The target was a cyclophilin TM1367-like domain-containing protein from the TACK group of archaea, and the binder was a nanobody.

Target sequence: MKRLRVYTKATGFVEIELLYDRNPKTVNAVLRVLPIESMALRWGDEVYFEVPVYIEKENAQEIVEKGDVAYWDTGHCICIFFGPTPATMRDEIRAAEPVNVFGRVIGDPEVFRRVRSGDKIRLELVRS

Starting nanobody: EVQLVESGGGLVQAGGSLRLSCVASGITGNLTHMAWYRQPPGNERDWVATIFRGHAVYADSVKGRFTVSRDNAKNTLYLQMNSLEPEDTATYYCWDELDEIWGQGTLVTVSS

The two are predicted to dock like this:
Amino acid sequence: MKRLRVYTKATGFVEIELLYDRNPKTVNAVLRVLPIESMALRWGDEVYFEVPVYIEKENAQEIVEKGDVAYWDTGHCICIFFGPTPATMRDEIRAAEPVNVFGRVIGDPEVFRRVRSGDKIRLELVRS
Amino acid sequence: EVQLVESGGGLVQAGGSLRLSCVASGITGNLTHMAWYRQPPGNERDWVATIFRGHAVYADSVKGRFTVSRDNAKNTLYLQMNSLEPEDTATYYCWDELDEIWGQGTLVTVSS
Repeated sequence: MKRLRVYTKATGFVEIELLYDRNPKTVNAVLRVLPIESMALRWGDEVYFEVPVYIEKENAQEIVEKGDVAYWDTGHCICIFFGPTPATMRDEIRAAEPVNVFGRVIGDPEVFRRVRSGDKIRLELVRS
Repeated sequence: EVQLVESGGGLVQAGGSLRLSCVASGITGNLTHMAWYRQPPGNERDWVATIFRGHAVYADSVKGRFTVSRDNAKNTLYLQMNSLEPEDTATYYCWDELDEIWGQGTLVTVSS
């Protein structure tokens, strides 16, 4: 089973399991461009970064779960959610627009609270 | 160093329009990662809209009525607010995501 890992100086390596059943085209599109180096941005309890992936909405959803990793087609970004965003209403985690969830953080996604806008971020394949 | 100054607020009747401006100074880059927030009286600050590299996304409550735009030559972010409702009454703030800096706000009051 393939896994990804994301690295920032603030978090170290954090592993991500792939969710093929939800958005398989998105998973494959991300895999084809690895490794990715980019710049992290913060949006409430979300970290996102631009990637060279140019696909449309697949089975996109607006409400996500803590630790979800998703693709936002409008901005060509990968998003990592760890809590409420500026779009959140009440007790939900809400993306600004529907996103293709393709992964889930393994371990505690609260570590992404350490990430600031401007931080370098790297996404790569973990080989077993 | 980086400053954001909002203007254009005021009193307007329901159904009316206003355009808010946010002038950035001391900024070293573009207006590529900017947002508008608002704080209704006695309430928390709510997200209104975001610009990300020329793309705009909006909160559901303002979608179709509000438009963000920018003029890079003037280092100015705009919020065009149409079909205003009393519920739009708030202090409106400009936010620079990269520098994590707020403006001082401009008050919009919508009377019925």

The site on the target combined strands, bearing aromatic W43, Y48 and W72 and charged E50, with loops that included T74, P86, A96, E97, R116 and S117. Residues were numbered sequentially along each chain, without an antibody numbering scheme.

Every structure and every change in binding came from computation, and none was measured. Each mutant was built on the best design so far, the baseline, and compared with it.

## F52V/H55D

The first mutant changed the nanobody's CDR2. There, F52 had rested against the target's Y48, W72, G75 and C77, while H55 had touched T74 and hydrogen-bonded to its backbone. Predicted binding was sharply reduced, and no reliable pose emerged. Valine probably could not cover the surface that the ring had, and aspartate may have suited T74 poorly, but the two effects could not be separated.

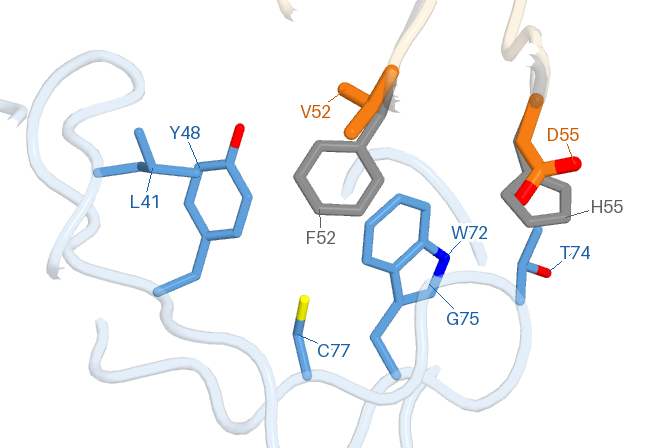
F52V/H55D is overlaid on the earlier pose near target Y48, W72, T74, G75 and C77, with old side chains gray, new ones orange and target residues blue. Throughout, dashed lines are the polar contacts of just the one model drawn; the text counts only contacts that most of the models share.

## V57A/E97D

The nanobody's V57, in CDR2, had lain against the target's A96 and E97. Its own E97, in CDR3, had packed against target Y48 and hydrogen-bonded to it. Shortening both was predicted to be very harmful, and the complex could not be modelled with confidence. Either side chain may have fallen short of its partners.

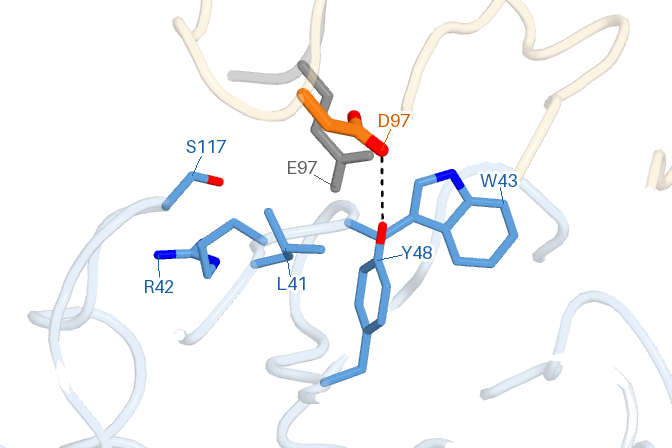
E97D is shown with target L41, R42, W43, Y48 and S117.

## R53K/V57I

In CDR2, R53 had formed a salt bridge with target E50, and V57 had met target A96 and E97. This mutant outperformed the starting design in silico and became the baseline. Lysine kept the salt bridge, while isoleucine touched target W72 and E97. An unfavorable approach between binder D60 and target E62 also disappeared. Extra hydrophobic contact with W72 was a plausible reason, although neither mutation was tried alone.

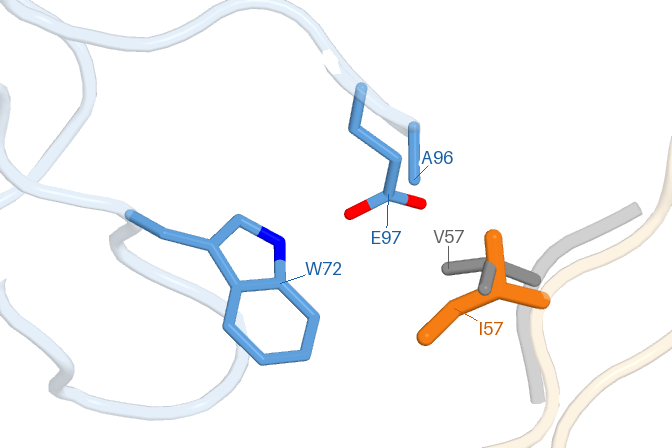
V57I is shown with target W72, A96 and E97.

## F52E/K53R

Next, F52 gave up its ring, which had sat against target Y48 and W72, and K53, the partner of target E50, returned to arginine. The pair was predicted to impair binding severely and gave no dependable pose. Since arginine had been compatible with the starting interface, suspicion fell on glutamate, which would put a charge on a largely nonpolar patch, close to acidic E50.

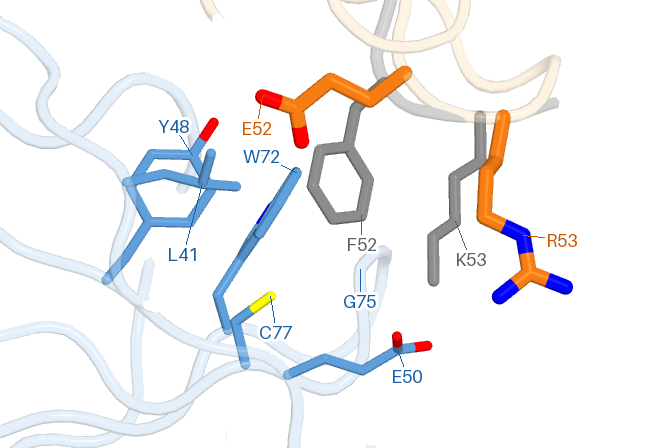
F52E/K53R is overlaid on the earlier pose among target L41, Y48, E50, W72, G75 and C77.

## H33M/E100D

H33 in CDR1 had only grazed target L41, and E100 in CDR3 had made a salt bridge with target R116. Predicted binding was unchanged, so the baseline stayed. Methionine packed against L41, as binder F52 now did, and binder W95 reached target W43. The shorter aspartate held no lasting contact. Added packing may have offset the lost bridge, or both may have mattered little.

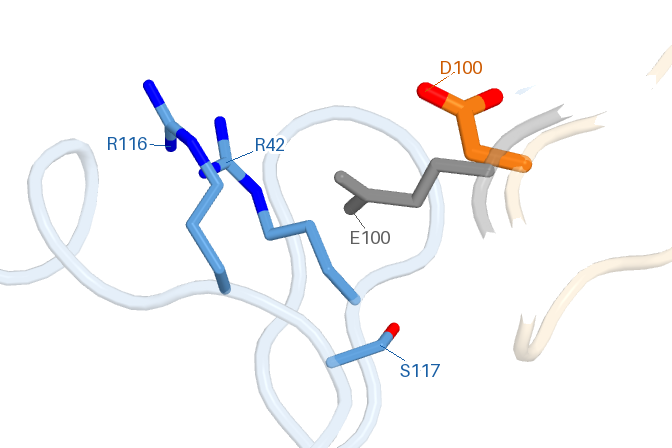
E100D is shown with target R42, R116 and S117.

## E97N

Binder E97 had engaged target Y48 and made a backbone hydrogen bond to S117. Asparagine here was predicted to be harmless, with no gain to carry forward. It left Y48, kept the backbone bond, and added hydrogen bonds to S117 and the backbone of target R42. Binder L98 also settled against target M39. One set of polar contacts apparently substituted for another.

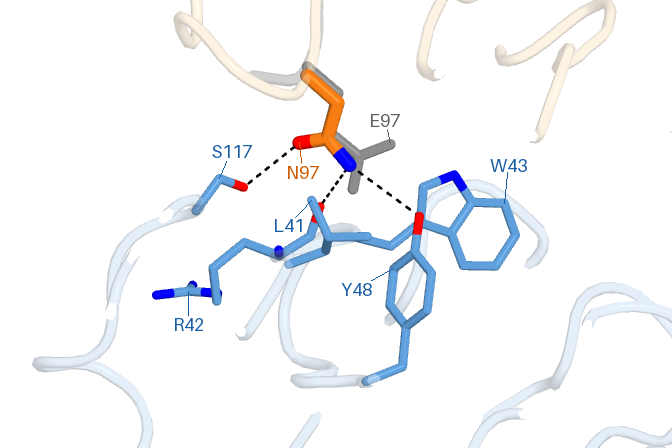
E97N is shown with target L41, R42, W43, Y48 and S117.

## K53S/E97S

Serine replaced both binder K53, which had paired with target E50, and binder E97, which had bonded to Y48 and S117. The mutant underperformed badly in silico. S53 scarcely reached E50, and S97 only brushed S117. The small side chains probably stripped polar anchors from both CDR2 and CDR3, though the cost of each was unknown.

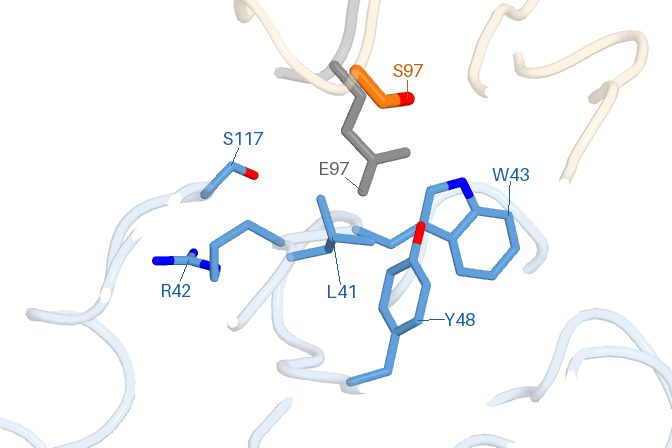
E97S is shown with target L41, R42, W43, Y48 and S117.

## H55I

Binder H55 had leaned on target T74 and hydrogen-bonded to its backbone. Isoleucine left predicted binding unchanged and was not adopted here. It still packed against T74 but could not make the side-chain hydrogen bond, which suggested that the bond was dispensable.

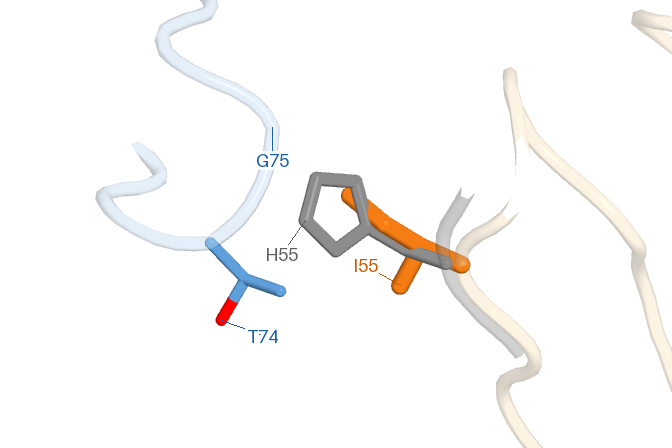
H55I is shown with target T74 and G75.

## G54E

G54, in the binder's CDR2, had made no persistent contact with the target. With glutamate there, predicted binding was improved, and the mutant became the baseline. E54 made no persistent contact either, so contacts did not explain the gain. Replacing a flexible glycine might have steadied the loop.

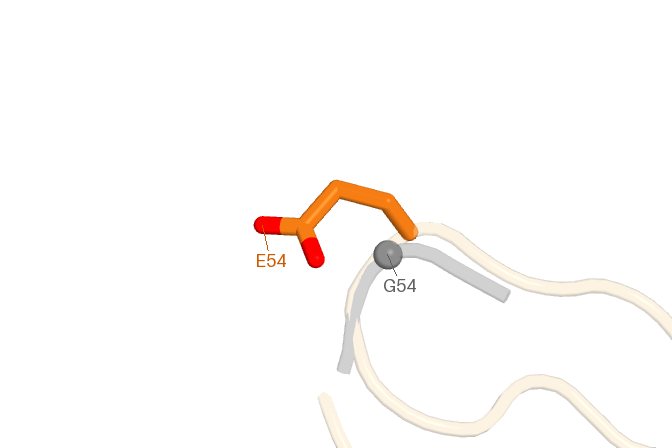
G54E is shown with no target residue close enough to draw.

## H55I/E97N

This mutant combined changes at binder H55, beside target T74, and binder E97, beside target Y48. Together they were predicted to be harmless but no help, and the baseline stood. I55 packed against T74, N97 bonded to S117 and the R42 backbone, and binder F52 picked up target L41. As in the single mutants, the new contacts seemed to be worth about as much as the old.

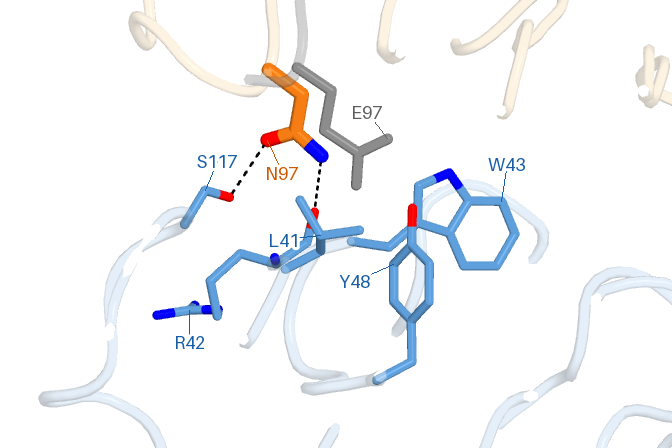
The E97N mutation of this pair is shown with target L41, R42, W43, Y48 and S117.

## H55I/A56I

In CDR2, H55 had bonded to the backbone of target T74, while its neighbor A56 had no stable partner on the target. Two isoleucines were predicted to improve binding, and both entered the baseline. I55 lay against T74, I56 still lacked a target contact, and binder T50 gained a hydrogen bond to target W43. H55I had been neutral before, which pointed to A56I or the combination, perhaps acting through the shape of CDR2.

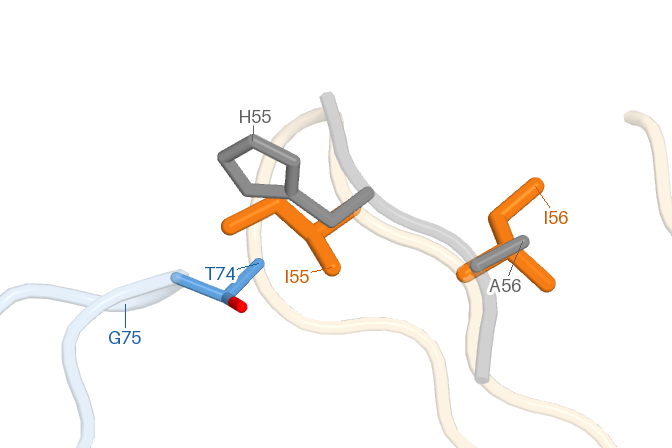
H55I/A56I is shown with target T74 and G75.

## E97N on the revised baseline

Binder E97 had still been holding target Y48 and S117. Exchanging it for asparagine left predicted binding unchanged, and glutamate was retained. N97 hydrogen-bonded to S117 and the R42 backbone, so the alternative arrangement appeared to work with the remodelled CDR2 as well.

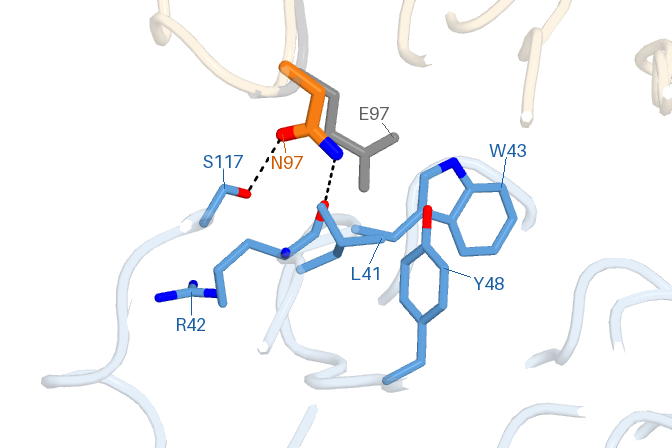
E97N is shown with target L41, R42, W43, Y48 and S117.

## G29A

G29 in the binder's CDR1 had not engaged the target in any sustained way. Alanine was predicted to be harmless and was not kept. It also stayed clear of the target, where an extra methyl group presumably had little to offer.

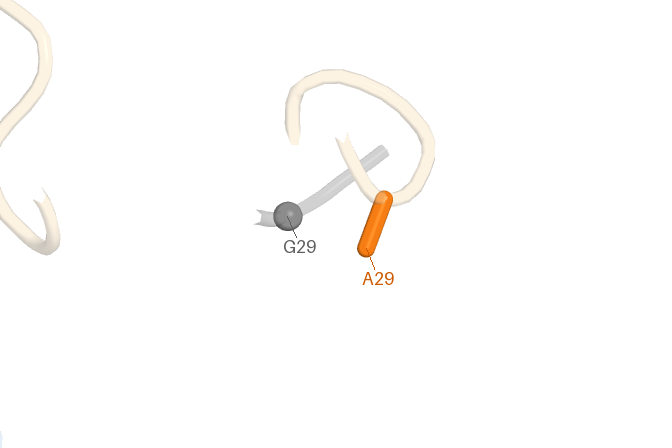
G29A is shown with no target residue near enough to draw.

## E97N/D99Q

These mutations removed negative charges from CDR3, where E97 had contacted target Y48 and S117 and D99 had no regular partner. The mutant performed about as well as the baseline in silico and did not replace it. N97 again bonded to R42 and S117, while Q99 stayed unengaged. Neither charge appeared essential.

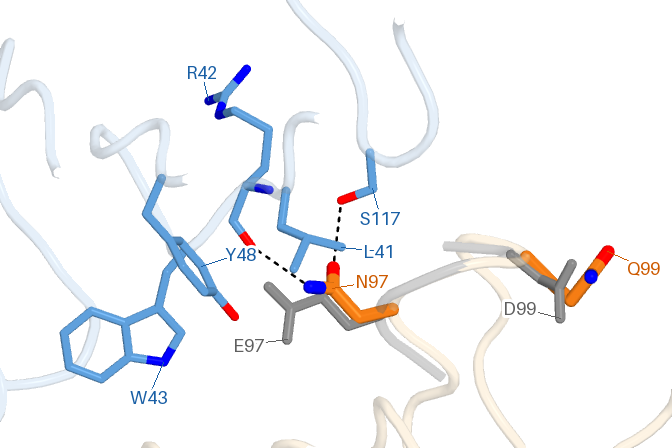
The E97N mutation of this pair is shown with target L41, R42, W43, Y48 and S117.

## T50F/I55S

In CDR2, T50 had hydrogen-bonded to target W43, and I55 had rested on target T74. Predicted binding was unchanged, and neither mutation was carried forward. F50 packed against W43 and W72, whereas S55 hardly touched T74. Binder W47, W95 and E97 gained contact with target A96, W43 and L41, respectively. The new packing may have balanced what was lost at W43 and T74.

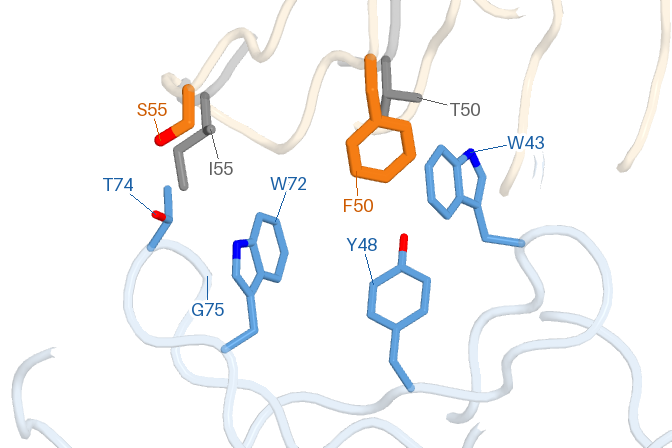
T50F/I55S is shown with target W43, Y48, W72, T74 and G75.

## T28G

Binder T28, in CDR1, had held no lasting contact with the target. Removing its side chain was predicted to be harmless, and the baseline remained. Glycine made no such contact either, consistent with this stretch lying outside the interface.

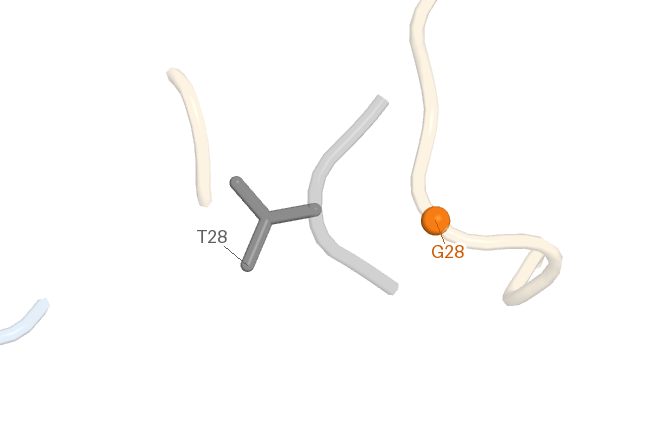
T28G is shown with the old binder overlaid on the new pose and no target residue close enough to draw.

## F52N/I57N

Binder F52 had covered target Y48, E50, W72, G75 and C77, and binder I57 had packed against target W72, A96 and E97. With asparagine at both positions, predicted binding was greatly reduced, and no credible pose was found. Small polar amides were probably poor substitutes for the hydrophobic groups around W72.

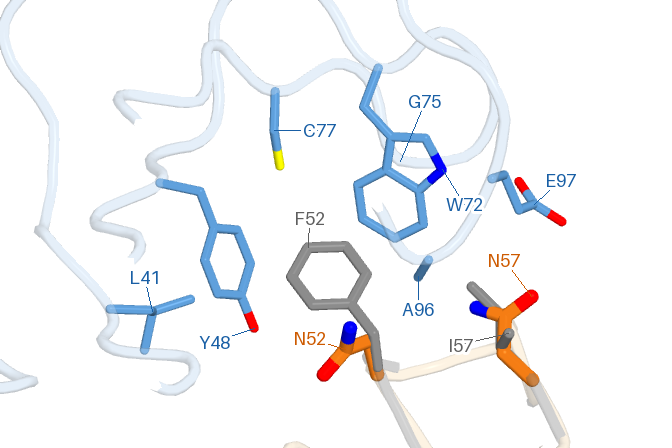
F52N/I57N is overlaid on the earlier pose among target L41, Y48, W72, G75, C77, A96 and E97.

## What the predictions favored

The best design carried R53K/G54E/H55I/A56I/V57I, all in CDR2. It far outperformed the starting nanobody in silico, with a confidently predicted interface.

Final nanobody: EVQLVESGGGLVQAGGSLRLSCVASGITGNLTHMAWYRQPPGNERDWVATIFKEIIIYADSVKGRFTVSRDNAKNTLYLQMNSLEPEDTATYYCWDELDEIWGQGTLVTVSS

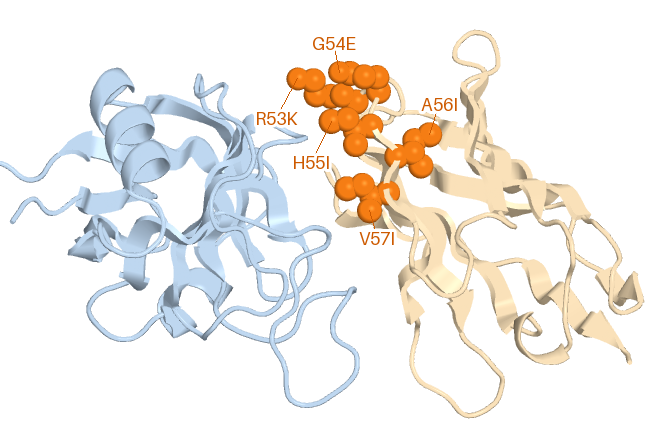
The final complex is shown with the target pale blue, the binder pale orange and the side chains that differ from the start as orange spheres.

The predictions favored hydrophobic cover for the target's Y48 and W72, supplied by binder F52 and I57, with a positive residue at binder position 53 facing target E50. Framework residues Y37 and W47 packed around target P86, with W47 also on W43, though neither was varied. In CDR3, position 97 accepted either glutamate bonding to Y48 or asparagine bonding to R42 and S117, and E100 paired with R116 in a bridge that appeared replaceable.

Binder positions 50 and 55 allowed some freedom, and 28, 29 and 99 seemed indifferent to the changes tried. E54 and I56 belonged to the favored CDR2 despite having no steady target contact.

The predictions disfavored mutants that put a smaller or polar residue at binder position 52, shrank position 57, or cut both 53 and 97 back to serine. All of those losses came from paired mutations, so the individual blame remained an inference. The safest course they suggested was to preserve the aromatic and aliphatic packing around target W72, together with the polar contacts at E50 and around Y48 and S117.